# Mutating a minibinder against 8-oxo-dGTP diphosphatase

The target was 8-oxo-dGTP diphosphatase from Verrucomicrobiaceae.

Target sequence: MGVVLDVVCALITREESVLLCQRADGDHLAGWWEFPGGKVEEGESAADAVRREIEEELACLIEIMEKPVLPSVEHDYPDRSLRLQGFRSRLADCSPEPCALEHAAIDWVPFGDVEEVALAEADRKLWNAARGVIEGGTPVRDGEEG

Starting binder: SRPEKDEAFAAELNHIINYMYHRFPKYKHQLKELFLIAVKMLRDLENFQDHRQELLDAIRKQLKEGENSPEHAEALENLIKIVEAHQ

Modelled complex:
């Protein structure tokens, strides 16, 4: 029924790689890869939603890089429309390493190799729209905690 | 400083829970609950003691209500001791 679903995800980068997560068994997209994220809850900002989802799915903490703002993408499913907003992120210096709490696997994929990954369609649209920003920007630096 | 000591403890706690998660895959749903609290402790140092108590309560609930192998129960009991020893 034409419901628009606002979903946020994190493009977490480290050393010219991005963290991708493999969807678990139990749905049509099992085995496909995605950027981690989820729905924005009532009373929650988009940035807080992505931080919460990353904590819940990966047990780690991210710092969102507010600029430049990544483009959002829309994707239509038969029963709903999805608006997917990506947040360029890095692991906070104090963060534990990501752990796959909900996904079948996680992997740090070099930017040049993302084309070889079986990304879900919405995530592929997002990567294609955002990769110029992601690859051309200055990602995280070690030692900014201080 | 107190916040730096609490941050270091929360980071170590997250490392321990990560280790447990990989060692005890049968109990991943229960360990995920503990992960959420431990990451919150690290994220929200201003309310560290509230989150610490929440963690202790969650571990104790899992020990009392969960069906745990002896090894997993021992790990949870050791985690309680570690959390209680901080401050």
């Amino acid at each position: 029924m034409g419901v628009v679903l606002d979903v946020v995800c994190a493009l977490i980068t480290r050393e010219e790689s991005v963290l991708l997560c493999q969807r678990a068994d139990g749905d049509h997209l099992a085995g496909w890869w995605e950027f981690p994220g989820g729905k924005v809850e009532e009373g929650e900002s988009a940035a807080d939603a992505v931080r919460r989802e990353i904590e819940e799915e990966l047990a780690c903490l991210i710092e969102i890089m507010e600029k430049p703002v990544l483009p959002s993408v829309e994707h239509d499913y038969p029963d709903r429309s999805l608006r997917l907003q990506g947040f360029r992120s890095r692991l906070a210096d104090c963060s534990p390493e990501p752990c796959a709490l909900e996904h079948a696997a996680i992997d740090w994929v070099p930017f040049g190799d993302v084309e070889e990954v079986a990304l879900a369609e919405a995530d592929r649209k997002l990567w294609n729209a955002a990769r110029g920003v992601i690859e051309g920007g200055t990602p995280v630096r070690d030692g900014e905690e201080g | 400083s107190r916040p730096e000591k609490d941050e270091a403890f929360a980071a170590e706690l997250n490392h321990i829970i990560n280790y447990m998660y990989h060692r005890f895959p049968k109990y991943k749903h229960q360990l995920k609950e503990l992960f959420l609290i431990a990451v919150k402790m690290l994220r929200d140092l201003e309310n560290f003691q509230d989150h610490r108590q929440e963690l202790l309560d969650a571990i104790r609930k899992q020990l009392k209500e969960g069906e745990n192998s002896p090894e997993h129960a021992e790990a949870l009991e050791n985690l309680i001791k570690i959390v209680e020893a901080h401050q």

All structures and binding effects described here were computed, not measured.

## Trial 1: E7N and F35N

In the starting binder, the first incumbent, E7 on helix 1 touched target C94, and F35 on helix 2 lay against target A59, C99 and L101. With asparagine at both positions, computed binding went down sharply and the pair was discarded. No reliable complex emerged, though a small polar amide probably suited that nonpolar patch less than an aromatic ring.

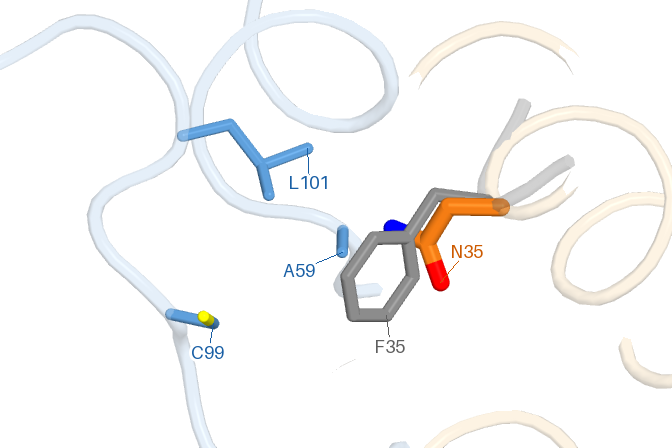
F35N near target A59, C99 and L101, with the old side chain gray, the new one orange and target residues blue. Throughout, dashed lines are the polar contacts of just the one model drawn; the description keeps to bonds found in a majority of the models.

## Trial 2: K32R and R43E

On helix 2, K32 touched target L101 and formed a salt bridge with E102, while R43 paired with target E55. Predicted affinity was far lower, and the incumbent stayed. The variant could not be placed with confidence. Arginine preserved the charge at 32, so the reversal near acidic E55 was the likelier culprit.

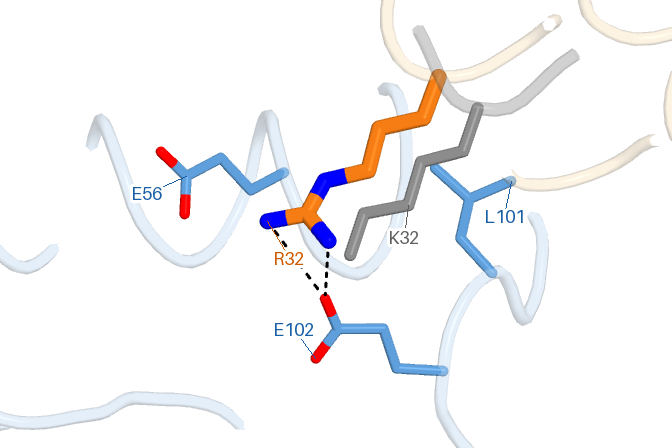
K32R with target E56, L101 and E102.

## Trial 3: K32Q and F35W

These mutations neutralized the lysine paired with target E102 and enlarged the ring resting on target A59, C99 and L101. Computed binding fell steeply, so neither was kept. The binding position was again uncertain, and either a missing salt bridge or an oversized ring could have been responsible.

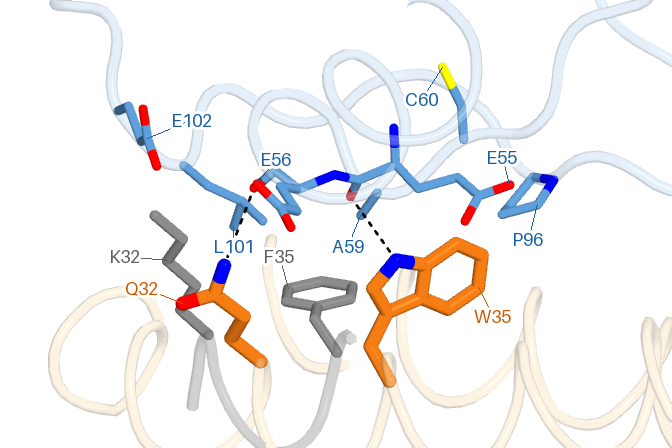
F35W and K32Q amid target residues including A59, L101 and E102.

## Trial 4: N14L, H15Q and H72L

N14 on helix 1 touched target P96, whereas neighboring H15 and H72 on helix 4 made no consistent contact. Predicted affinity was much higher, and this variant became the incumbent.

The binder shifted on the target. L14 reached target L61 as well as P96, Q15 met P96, and L72 stayed out of contact. Binder N18 now touched P96 and hydrogen-bonded to the target backbone at A59 and E97, although F35 lost target C99 and V39 lost A59. Leucine plausibly suited the nonpolar L61 and P96 surface better than asparagine, but the three mutations shared the credit.

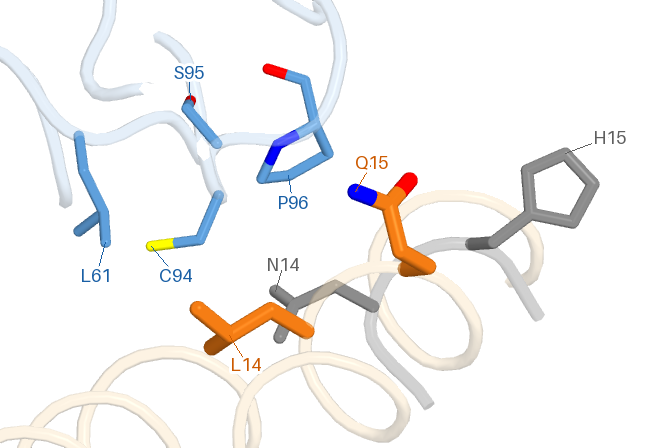
N14L and H15Q with target L61, C94, S95 and P96.

## Trial 5: Y21L and L42Y

Y21 on helix 1 lay against target A59 and L101, and L42 on helix 2 only grazed target L61 and C94. Computed binding went up, and both mutations were carried forward.

L21 retained only L101, while Y42 settled against L61 and C94, suggesting that the larger ring closed a gap. Elsewhere, K32 gained a hydrogen bond to the target backbone at E56, K28 lost one at A100, and F35 and V39 lost contact with target C60 and L61, respectively.

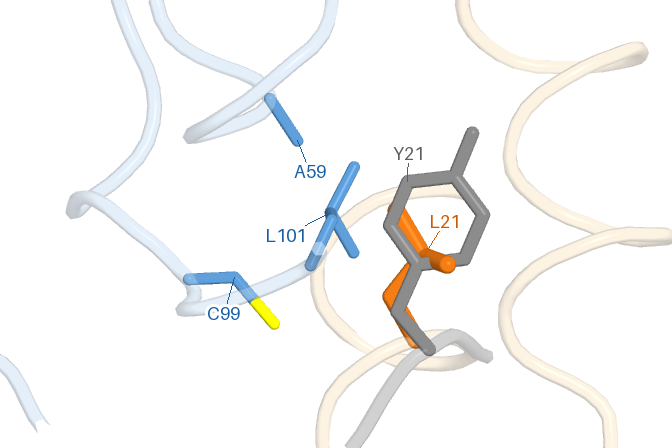
Y21L with target A59, C99 and L101.

## Trial 6: Q15E and Y42N

Q15 hydrogen-bonded to the target backbone at C94 and S95 and touched P96, while Y42 covered target L61 and C94. The variant had far lower predicted affinity and was dropped. E15 kept only the P96 contact, and N42 scarcely reached its partners. Losing the ring probably hurt, as might placing a carboxylate near backbone carbonyls.

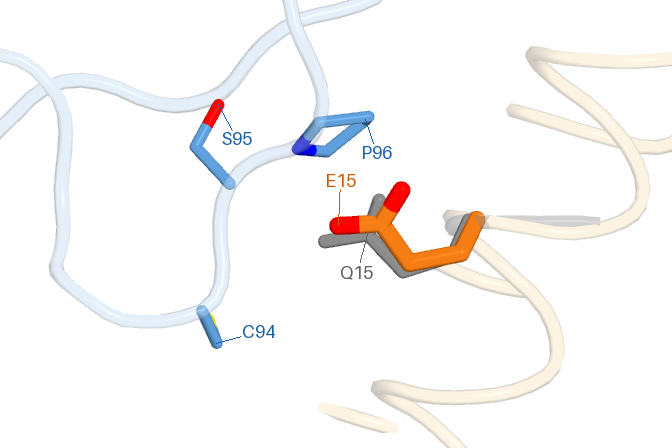
Q15E with target C94, S95 and P96.

## Trial 7: L14I and R43P

L14 spanned target L61 and P96, and R43 held the salt bridge to target E55. Computed binding went down a long way, leaving the incumbent in place.

I14 touched only P96, and P43 had no lasting contact. Binder V39 gained target E55 and L61, but F35 lost L61 and P96, and Y42 lost L61. Isoleucine's earlier branching may have fitted poorly, while proline removed a charge and could have distorted helix 2.

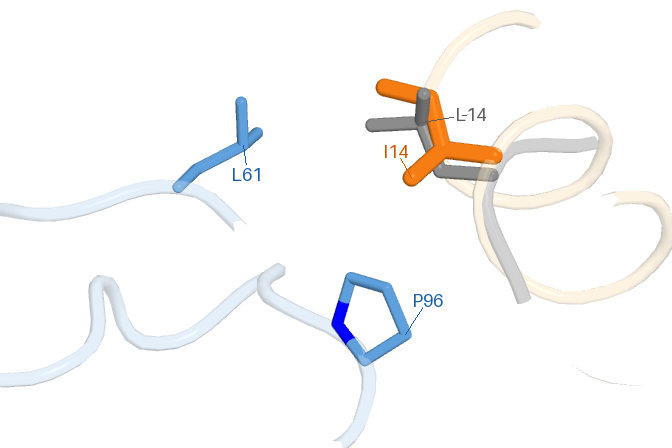
L14I with target L61 and P96.

## Trial 8: H22A and F35E

H22 on helix 1 rested on target C99, and F35 now sat among target A59, L61 and P96. Predicted affinity was much lower, and the pair was rejected. No dependable arrangement was found. Burying a negative charge among nonpolar residues would probably be costly, and alanine may have been too short to reach C99.

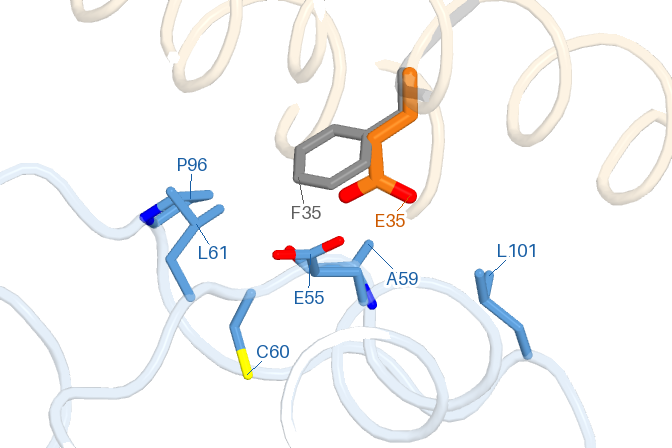
F35E, laid onto the incumbent's pose, near target residues including A59, L61 and P96.

## Trial 9: H29L and K32D

H29 on helix 2 brushed target L101 and E102. K32 touched target E56 and L101, hydrogen-bonded to the E56 backbone and paired with E102. A large drop in computed binding ruled this variant out. L29 made no regular contact, and D32 kept only L101. A short, negative side chain was probably a poor match for the nearby target glutamates.

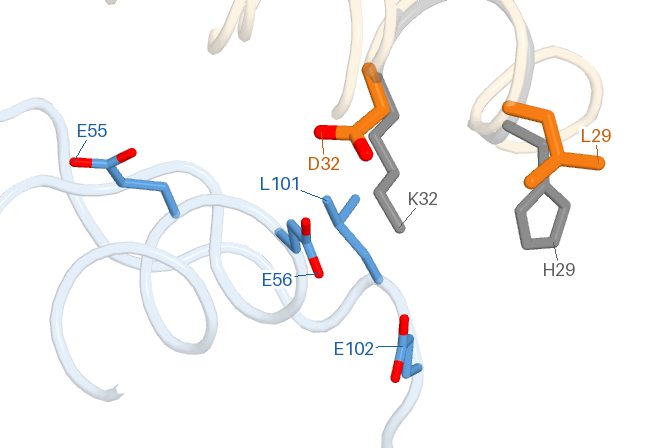
K32D and H29L with target E55, E56, L101 and E102.

## Trial 10: K28E and L36M

On helix 2, K28 touched target L101 and hydrogen-bonded to its backbone, while L36 leaned on target E55 and E56. Predicted affinity came out far lower, and the incumbent remained. M36 kept the same partners, but E28 touched L101 without the hydrogen bond. Suspicion thus fell on glutamate, which cannot donate to a backbone carbonyl as lysine can.

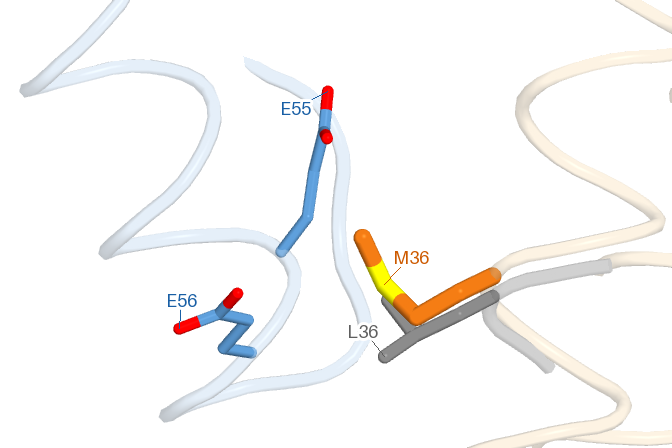
L36M with target E55 and E56.

## Trial 11: K28E and R43Q

K28, bonded to the target backbone at L101, again became glutamate, this time as R43, the partner of target E55, became glutamine. Computed binding went down heavily, and neither mutation was retained. E28 again lacked the backbone bond, Q43 offered E55 a hydrogen bond instead of a salt bridge, and F35 lost target L61. Both mutations made the binder more negative, which probably suited this acidic site poorly.

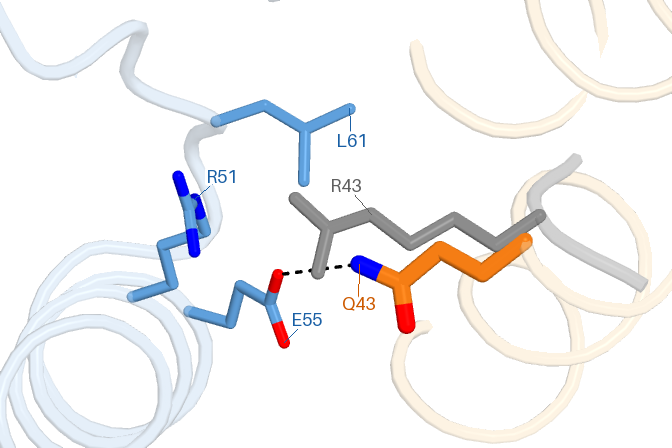
R43Q with target R51, E55 and L61.

## Trial 12: E46P and Q87N

E46, in a binder loop, and Q87, at its C-terminus, had no persistent contact with the target. Predicted affinity was essentially unchanged, so the incumbent was kept. The replacements also stayed clear of the target, which likely explained the lack of effect.

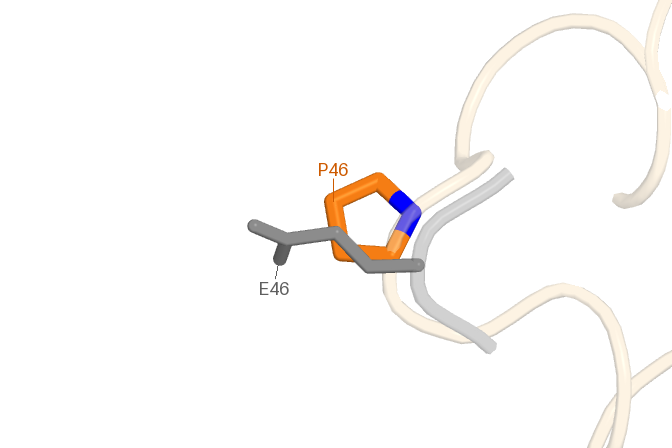
E46P, with no target residue close enough to be drawn.

## Trial 13: Q15H and R43K

Position 15 returned to histidine, replacing the glutamine that touched target P96 and bonded to the backbone of C94 and S95. Lysine replaced the arginine paired with target E55. Computed binding went up, making this the new incumbent.

H15 touched P96 without those hydrogen bonds, and K43 preserved the salt bridge. The contacts did not explain the gain, but they suggested that the bonds from position 15 were dispensable.

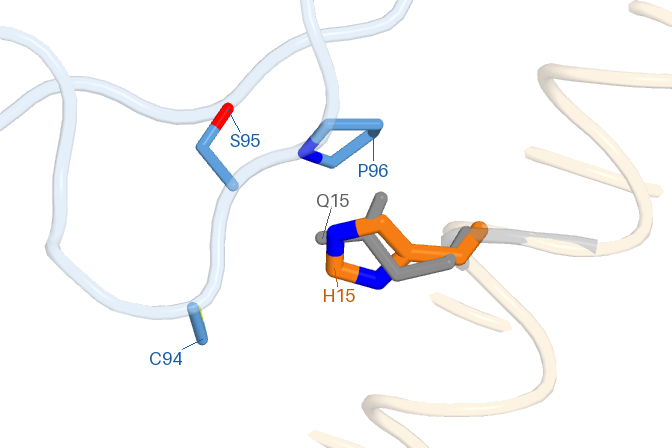
Q15H with target C94, S95 and P96.

## Trial 14: L21M and F35Y

L21 touched target L101, and F35 nestled against target A59, L61 and P96. With methionine and tyrosine in their places, predicted affinity was far lower, and both were discarded.

M21 added target A59, and V39 gained L61. Y35 touched A59 and hydrogen-bonded to its backbone, but lost L61 and P96. Accommodating the hydroxyl may have pulled the ring from its nonpolar seat, at a cost the new bond could not repay.

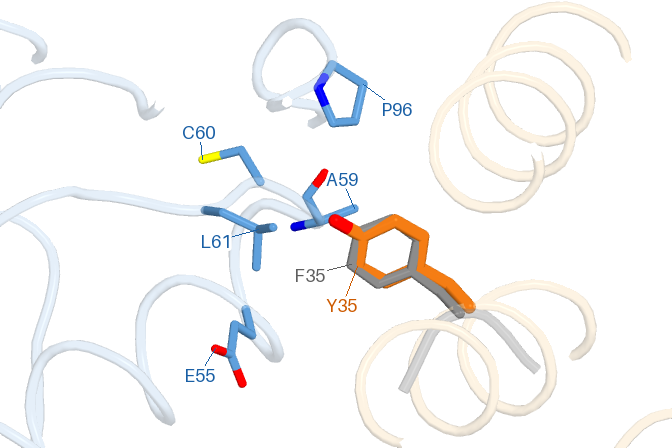
F35Y with target E55, A59, C60, L61 and P96.

## Trial 15: L14W and K28I

L14 lay across target L61 and P96, while K28 touched target L101 and now hydrogen-bonded to the A100 backbone. Computed binding dropped greatly, and the incumbent stood. The model gave no trustworthy placement. Tryptophan may have been too bulky, and isoleucine could not supply lysine's hydrogen bond.

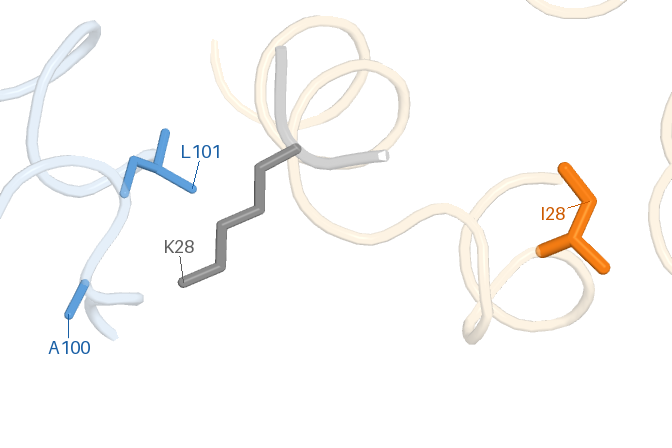
K28I, laid onto the incumbent's pose, near target A100 and L101.

## Trial 16: Y42L and K43E

Y42 covered target L61 and C94, and K43 paired with target E55. Predicted affinity was lower, so the pair was not adopted. L42 made only marginal contact, and E43 put a negative charge beside E55. Target L61 also lost binder F35 while gaining V39. Looser packing and charge repulsion probably both contributed.

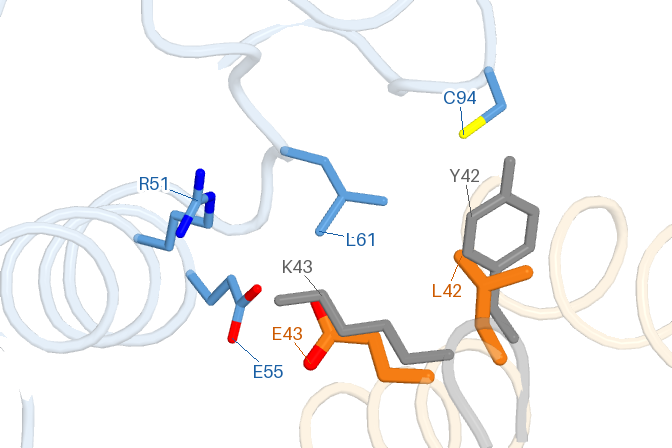
Y42L and K43E with target R51, E55, L61 and C94.

## The final design and what the target wants

The best design came from trial 13 and carried N14L, Y21L, L42Y, R43K and H72L. Its interface was confidently modelled, and its predicted affinity was far higher than that of the starting binder.

Final binder: SRPEKDEAFAAELLHIINYMLHRFPKYKHQLKELFLIAVKMYKDLENFQDHRQELLDAIRKQLKEGENSPELAEALENLIKIVEAHQ

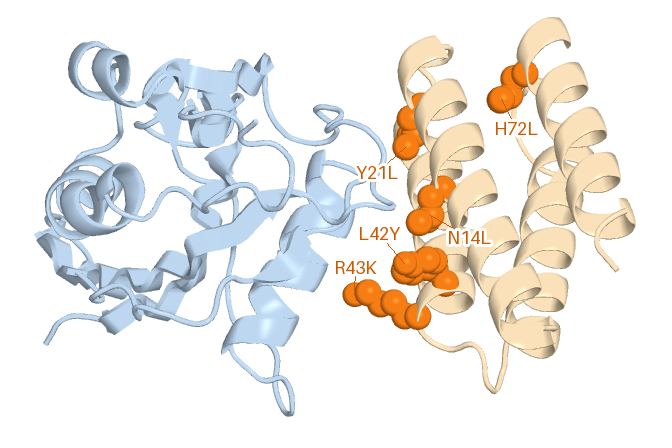
The final complex, with the target pale blue, the binder pale orange and side chains that differ from the start as orange spheres.

Because mutations were always combined, preferences at single positions remain inferences. The predictions favor a closely fitted hydrophobic center, with binder L14 and F35 against target L61 and P96, and the large ring of Y42 over L61 and C94. Around it, they favor keeping binder H15 on target P96, L21 on L101, H22 on C99 and L36 against E55 and E56.

For polar contacts, they favor an amide at binder position 18 for the target backbone at A59 and E97, and lysine at 28 for the backbone around A100 and L101. They also favor positive side chains at 32 and 43, facing target E102 and E55.

The predictions argue against acidic residues at binder positions 28, 32 and 43, proline at 43, isoleucine or tryptophan at 14, and smaller side chains at 42. Phenylalanine looks safest at 35, where every variant carrying a replacement had far lower predicted affinity.